Biochemist: The target is mitochondrial ATP synthase subunit s from Asterozoa: MAAFLKRLFTEGKRTTHTGHWSYPTVRHLWGMLNAVFNKVDYARIKEIGPDQAAAEWLVRCGAAVKFKKVKDWDTDYNLLPRGPSGRFFIEEVDATDSCIMNIGFDYFIGLDHLRSLKLHHCTYLRDTCVSRLDILKDSLEEIQLSSCGDISDAGLVSLHKLHKLKHLFLCDLPAVKDIDSVLKTLGTALPSCEIRYLSLEGRKDLKKLGIDKEFFS

The starting design is a 63-residue minibinder: MKFLDLLKRLLTPSNFEIFKPIAEKFKKKYPEITDKELIEEFYKEFGYPKYHRKTLKEFLKEQ

Backbone model:
């Protein structure tokens, strides 16, 4: 983390402003902020427990969290449940349009009730993020992975470790080169998992409507 | 700095203390960028997700 922050400071120097005060300069600030949004605070996890700490991380990154036995999704950071650990358990995560990234994935450790994870239009996700979902292998039953432009064949294949997975929805993954080979590999490794793939090539209207919610309902 | 007040609501205390000097250095280097502009660009960069709109709306009411 410290070396990463040092690099961003050095690269953030600008000598000129081009009339709309240099987007590259502001972009470096956002890179540093996103690193801080995703930085795991282990003291906080110890204080309030893994579920409440992860909810703070997920919601500040723009995700929604659904706690076990709670009807509504929690989307407002200031309204998240407070109090001692062991009272609230994350059951579902909707990370649509969130800025979650690899360095924050240790927040998933200890989420023993998390069964459903929606990763839609998560522009900071890479194959390494997908491979780290094995942290959730003992609980995760449903994954949607859609409109994540940097996820490749290797990232998808890494899902083979999720032996409790019952449903996998894959949609609009432009960096995947051989989807048929990926589906065959995953189908062999996860024979009890229903795997669905939908191509949105030329169907931008479905992305606008958030088709992924309808697919899982 | 009103931008920092917004972020103080969104970060743990220890993570806020990491970012605070970064933001202060940025503001000193680029004083022409107003807090309002910075907050607007923040919501553009991280999307106007429904999950953050409440915080922006509350903050702008305090302006």
């Amino acid at each position: 983390m410290a070396a990463f922050l040092k690099r961003l400071f050095t690269e953030g120097k600008r000598t000129t402003h081009t009339g709309h005060w240099s987007y590259p300069t502001v972009r470096h600030l956002w890179g540093m902020l996103n690193a801080v949004f995703n930085k795991v605070d282990y003291a906080r996890i110890k204080e309030i427990g893994p579920d409440q700490a992860a909810a703070e991380w997920l919601v500040r990154c723009g995700a929604a969290v659904k706690f076990k036995k709670v009807k509504d999704w929690d989307t407002d950071y200031n309204l998240l449940p407070r109090g001692p650990s062991g009272r609230f358990f994350i059951e579902e995560v909707d990370a649509t349009d969130s800025c979650i990234m690899n360095i924050g994935f240790d927040y998933f450790i200890g989420l023993d009730h998390l069964r459903s994870l929606k990763l839609h239009h998560c522009t900071y996700l890479r194959d390494t993020c997908v491979s780290r979902l094995d942290i959730l292998k003992d609980s995760l039953e449903e994954i949607q992975l859609s409109s994540c432009g940097d996820i490749s064949d290797a990232g998808l294949v890494s899902l083979h470790k999720l032996h409790k997975l019952k449903h996998l929805f894959l949609c609009d993954l432009p960096a995947v080169k051989d989807i048929d080979s990926v589906l065959k590999t995953l189908g062999t490794a996860l024979p009890s998992c229903e795997i669905r793939y939908l191509s949105l090539e030329g169907r931008k209207d479905l992305k606008k409507l958030g088709i992924d919610k309808e697919f899982f309902s | 700095m009103k931008f920092l007040d917004l972020l103080k609501r969104l970060l743990t205390p220890s993570n806020f203390e990491i970012f605070k000097p970064i933001a202060e250095k940025f503001k000193k280097k680029y004083p022409e960028i107003t807090d309002k502009e910075l907050i607007e660009e923040f919501y553009k960069e991280f999307g106007y997700p429904k999950y953050h709109r409440k915080t922006l709306k509350e903050f702008l009411k305090e302006q």

Where do they meet?

Structural biologist: Mainly along the target helix bearing Leu29, Trp30, Leu33, Val36 and Phe37. The binder covers this hydrophobic stretch with Leu7, Leu11 and several phenylalanines, and also reaches target Trp21 and Tyr124. Every verdict on binding, like every structure, comes from prediction rather than measurement.

Biochemist: What does Ile33Arg do to the binder?

Structural biologist: It is predicted to be very damaging. Ile33, in a binder loop, rests against target Trp21, and the mutant cannot be placed reliably. A long, charged side chain probably makes a poor substitute in that hydrophobic contact.

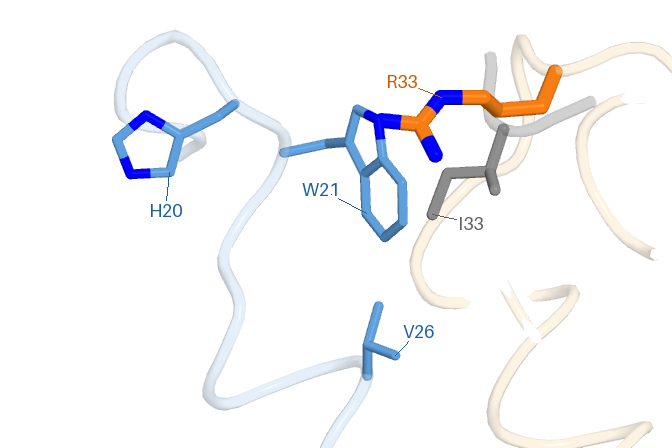
Ile33Arg overlaid on the earlier pose near target His20, Trp21 and Val26, with the old side chain gray, the new orange and target residues blue. The close-ups each come from a single predicted structure, whose polar contacts are dashed; the description keeps to bonds found in a majority of the models.

Biochemist: And Leu7Trp + Phe42Leu + Glu45Ile?

Structural biologist: That mutant ranks far worse, with no dependable binding geometry. Originally, Leu7 touches target Leu33, Phe42 covers Trp30, Leu33 and Phe37, and Glu45 lies against Trp30 while hydrogen-bonding to Tyr124. Any of the substitutions could be responsible.

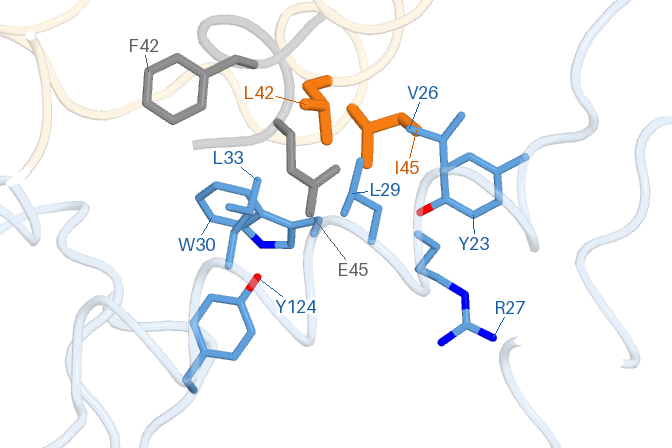
Glu45Ile and Phe42Leu beside target Trp30, Leu33 and Tyr124.

Biochemist: What about Glu37Leu + Glu45Ile + Tyr51Asn?

Structural biologist: It is expected to hurt. Ile45 keeps contact with target Trp30 but cannot hydrogen-bond to Tyr124. The binder shifts, its residues 37 and 41 lose target Trp21, and position 51 gives up a glancing contact with Asp76. These losses may add up.

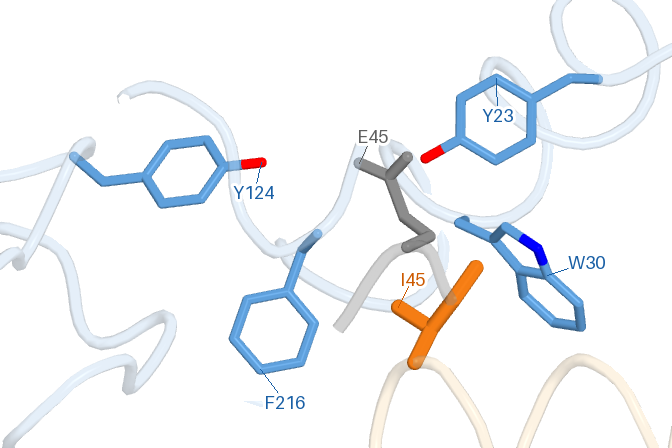
Glu45Ile with target Tyr23, Trp30 and Tyr124.

Biochemist: How does Ala23Gly + His52Leu fare?

Structural biologist: It is predicted to be tolerated, ranking about level, so the starting design remains the incumbent. Position 23 has no steady partner either way, while Leu52 newly grazes target Arg60. A shift brings binder Pro49 onto target Gly62 and binder Tyr51 onto Val59 and Arg60, without evident benefit.

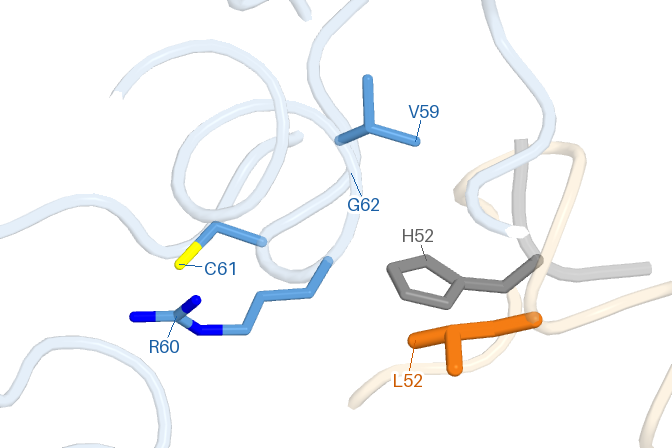
His52Leu near target Val59, Arg60, Cys61 and Gly62.

Biochemist: And Phe3Leu + Leu7Trp + Ile18Leu?

Structural biologist: Predicted binding is far worse, and no convincing arrangement emerges. The original residues meet target Trp30, Leu33 and Lys39, respectively. Shrinking one side chain and enlarging another on the binder's first helix may spoil its fit, though the effects cannot be separated.

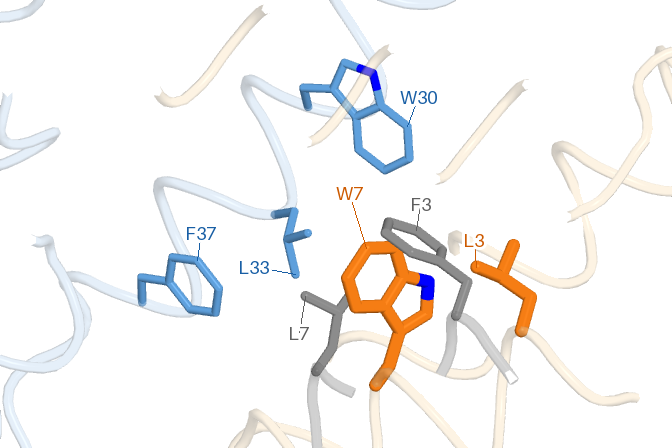
Leu7Trp and Phe3Leu with target Trp30, Leu33 and Phe37.

Biochemist: What happens with Glu41Lys?

Structural biologist: The charge reversal is predicted to destabilize the complex. Glu41, on the binder's third helix, touches both target Trp21 and Trp30; lysine retains only Trp30 as the binder moves. Losing Trp21 plausibly contributes.

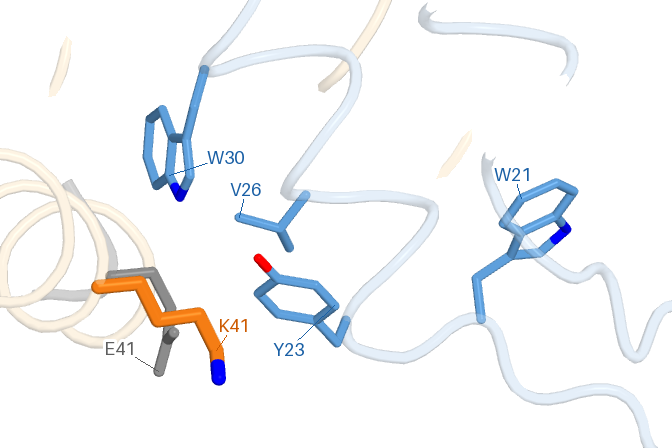
Glu41Lys beside target Trp21, Tyr23, Val26 and Trp30.

Biochemist: And Leu10Trp + Glu58Arg?

Structural biologist: This pair is expected to be neutral and is not kept. Binder position 10 trades target Tyr77 for Arg60, so there seems to be room for a large ring after some repositioning. Neither residue at 58 engages the target consistently.

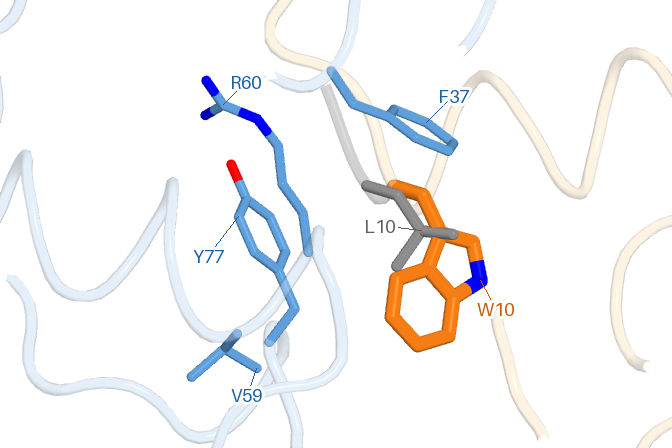
Leu10Trp among target Phe37, Val59, Arg60 and Tyr77.

Biochemist: What of Leu11His + Glu45Gln?

Structural biologist: It ranks far worse, leaving the binder's placement uncertain. Leu11 normally nestles against target Val36 and Phe37, which probably suit polar histidine poorly. Glutamine also removes the charge from the hydrogen-bond partner of target Tyr124, so either change could matter.

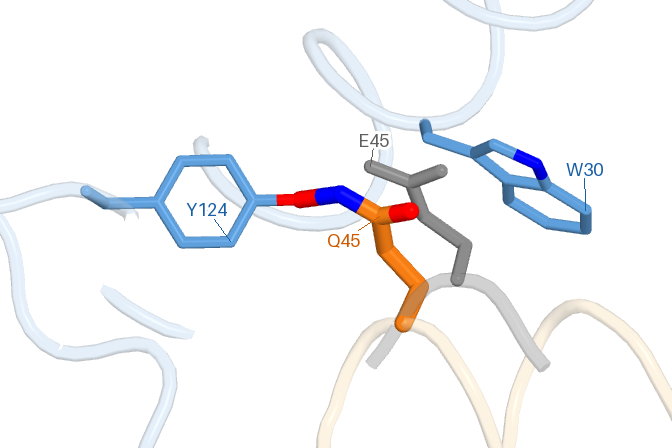
Glu45Gln with target Trp30 and Tyr124.

Biochemist: What does Leu7Trp do alone?

Structural biologist: It is predicted to be severely damaging by itself. No reliable complex is modelled, suggesting that tryptophan is too bulky for leucine's place against target Leu33. That could account for both earlier mutants containing it, without clearing their other substitutions.

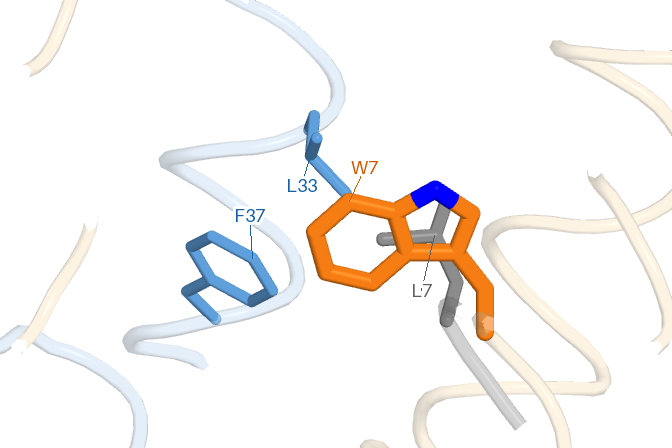
Leu7Trp overlaid on the earlier pose beside target Leu33 and Phe37.

Biochemist: And Asn15Gln?

Structural biologist: This is predicted to be advantageous and becomes the incumbent. Asn15, on the second helix, hydrogen-bonds to the backbone of target Val36 and Lys39; the longer glutamine keeps only the packing against Val36. As the binder shifts, its Leu11 gains target Leu33 and its Ile18 leaves Lys39. Better hydrophobic seating might compensate, but the contacts do not clearly explain the gain.

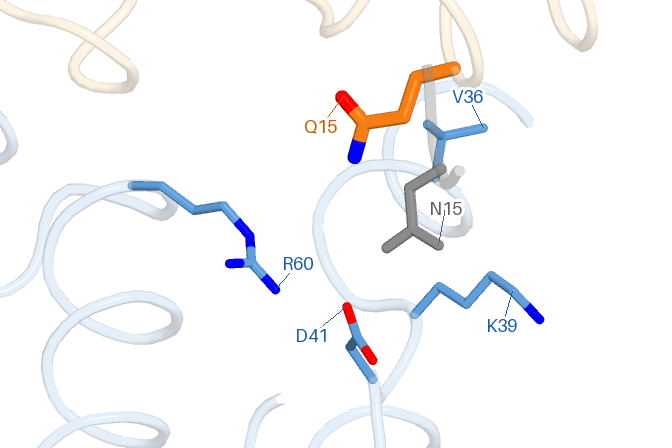
Asn15Gln near target Val36, Lys39, Asp41 and Arg60.

Biochemist: How about Ile22Met + Tyr30Gln + Ile33Phe?

Structural biologist: It ranks worse than the new incumbent. Met22 keeps target Met32 and adds Leu5, but Gln30 only brushes Thr25, where tyrosine packs, and Phe33 exchanges Trp21 for Val26. Binder Leu11 also slips from target Leu33 to Val36. The new contacts apparently fail to repay the losses.

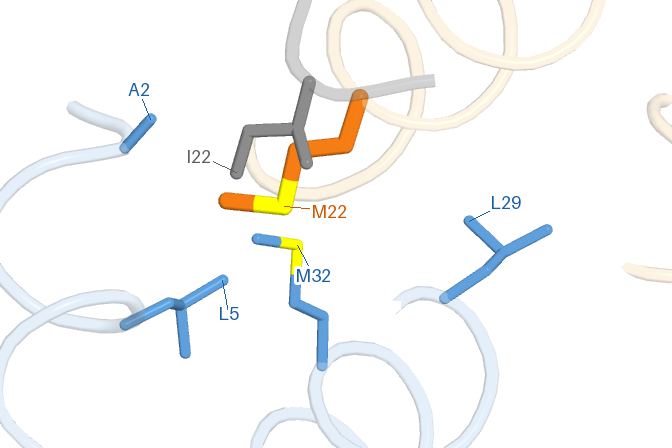
Ile22Met with target Leu5, Leu29 and Met32.

Biochemist: And Leu7Lys + Phe26Leu?

Structural biologist: Together they are expected to hurt badly, and the binder finds no trustworthy position. Lysine would bring charge against target Leu33, while leucine would shrink the surface that Phe26 spreads over target Thr25, Val26 and Leu29. Both are plausible costs.

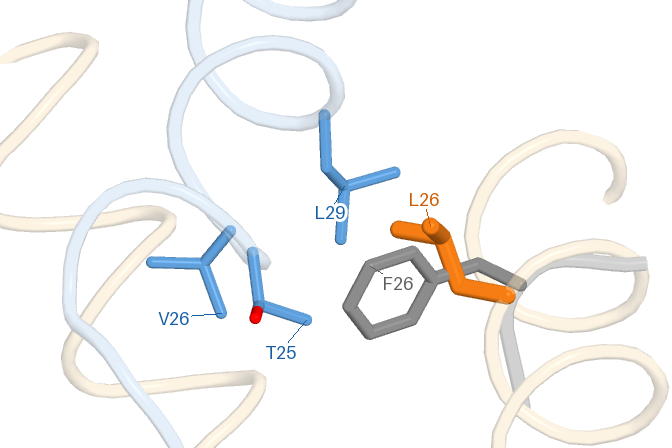
Phe26Leu overlaid on the earlier pose near target Thr25, Val26 and Leu29.

Biochemist: What about Leu7Tyr?

Structural biologist: It is predicted to bind far worse, again without a credible placement. Like tryptophan, tyrosine puts a large, rigid ring where leucine meets target Leu33. The position seems to need a compact aliphatic residue.

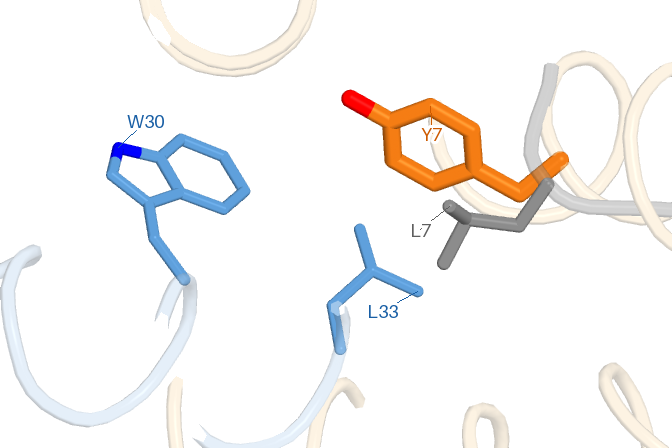
Leu7Tyr overlaid on the earlier pose beside target Trp30 and Leu33.

Biochemist: And Tyr30Asn + Glu37Lys + Glu45Ala?

Structural biologist: The combination is predicted to destabilize the complex. Position 30 gives up target Thr25 and merely skims Pro24. Lys37 loses the hydrogen bond that Glu37 makes to target His20 in the incumbent, and Ala45 still touches Trp30 but cannot bond to Tyr124. The lost polar contacts may share the blame.

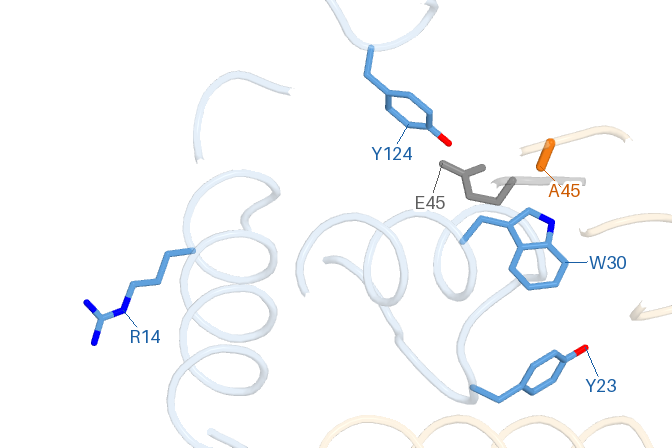
Glu45Ala with target Tyr23, Trp30 and Tyr124.

Biochemist: How does Ile18Glu + Tyr48Glu + Lys50Arg compare?

Structural biologist: It ranks better, and all three substitutions carry forward. Positions 18 and 48 lack steady target contacts before and after. Arg50, on the fourth helix, stays against target Gly62 but loses lysine's hydrogen bond to that backbone. The binder moves, yet these contacts offer no obvious explanation.

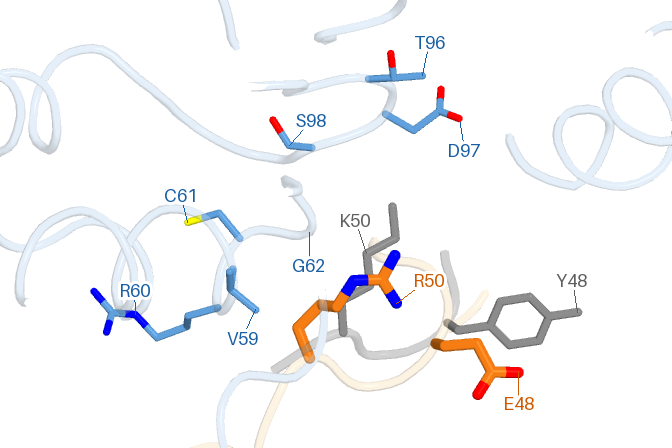
Lys50Arg and Tyr48Glu near target Gly62, Thr96, Asp97 and Ser98.

Biochemist: And Thr12Ser + Pro49Ala?

Structural biologist: This pair is predicted to stabilize the complex greatly, giving a new incumbent. Neither loop position has a steady partner beforehand; afterward Ser12 grazes target Arg60, and Ala49 lightly touches Cys61, Gly62, Asp97 and Ser98.

The larger changes lie elsewhere. Binder Gln15 gains a hydrogen bond to the backbone of target Val36, Phe19 settles against that valine, and Glu18 forms a salt bridge with target Lys39. Meanwhile binder Phe3 loses target Leu29, and Phe42 and Phe46 leave target Phe37. Removing proline's backbone constraint may let the binder reseat, but neither substitution is examined alone.

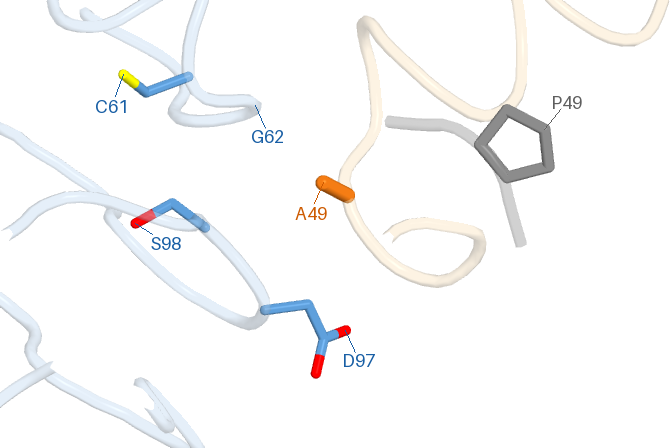
Pro49Ala, with the old binder overlaid on the new pose, near target Cys61, Gly62, Asp97 and Ser98.

Biochemist: What does Tyr43Phe do?

Structural biologist: It is predicted to be tolerated, with essentially no change, so tyrosine stays. The ring keeps target Phe9 and swaps Leu5 for Leu8. Binder Phe46, Ala49 and Tyr51 gain packing with target Leu33, Gly62 and Asp76, respectively. The hydroxyl appears dispensable.

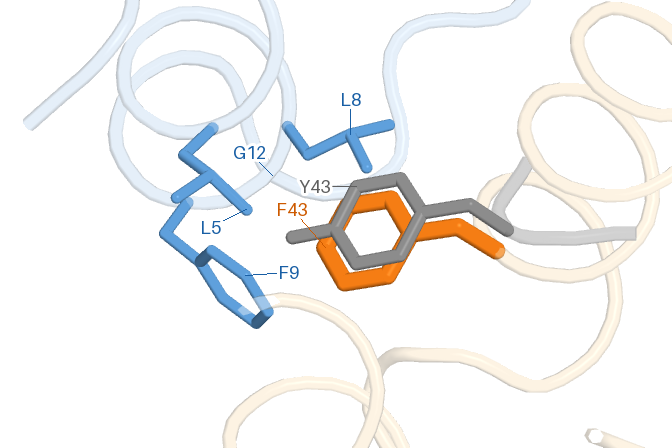
Tyr43Phe beside target Leu5, Leu8 and Phe9.

Biochemist: And Glu45Leu + Arg50Lys?

Structural biologist: That mutant ranks far worse and cannot be positioned with confidence. In the incumbent, Arg50 hydrogen-bonds to the backbone of target Gly62, Asp94 and Thr96, lies against Thr75 and forms a salt bridge with Asp94. Lysine keeps the charge but probably cannot reproduce that network. Leu45 also cannot bond to target Tyr124, so the cause remains ambiguous.

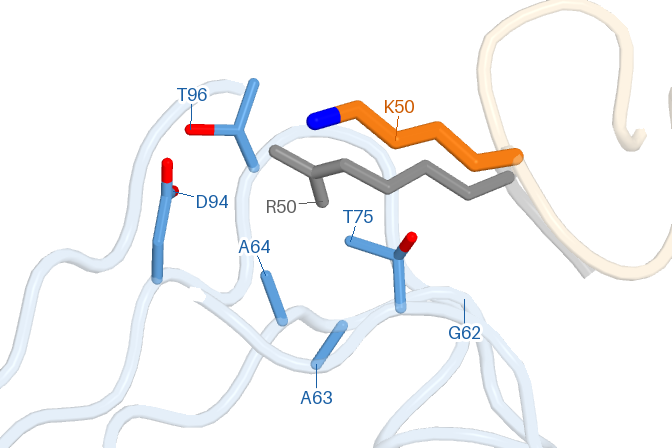
Arg50Lys overlaid on the earlier pose near target Gly62, Thr75, Asp94 and Thr96.

Biochemist: Which design comes out best overall?

Structural biologist: The one carrying Thr12Ser + Asn15Gln + Ile18Glu + Tyr48Glu + Pro49Ala + Lys50Arg. It has a confidently modelled interface and is predicted to bind far better than the start.

Its sequence is: MKFLDLLKRLLSPSQFEEFKPIAEKFKKKYPEITDKELIEEFYKEFGEARYHRKTLKEFLKEQ

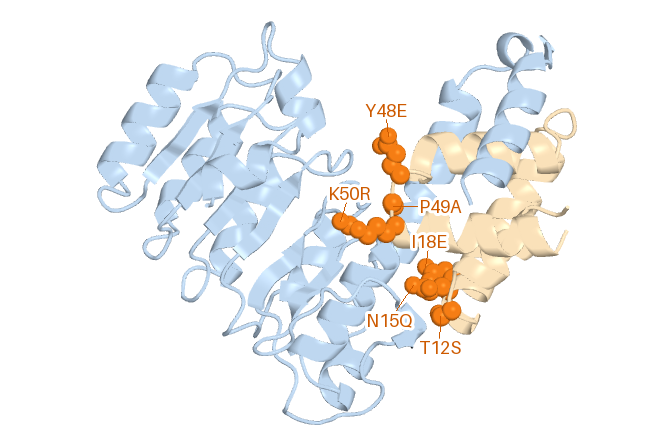
The whole final complex, with the target pale blue, the binder pale orange and side chains that differ from the start as orange spheres.

Biochemist: So what does this target want from a binder?

Structural biologist: The predictions favor a closely fitted hydrophobic face. On the binder, that means leucines at 7 and 11 against target Leu33, phenylalanines at 3, 19, 26, 42 and 46 along the same target helix, and a nonpolar residue such as Ile33 against target Trp21. Either tyrosine or phenylalanine serves at 43.

Around that face, they favor polar anchors: Gln15 at the backbone of target Val36, Glu18 opposite Lys39, Glu45 bonded to Tyr124, and Arg50 reaching Asp94 and nearby backbone. Of these, only position 15 is changed in isolation. Serine at 12 and alanine at 49 are favored as a pair.

They argue against large rings at binder position 7 and positive charge at 33 or 41. Replacing Glu45 also looks risky, since every mutant lacking it ranks worse, although always alongside other substitutions.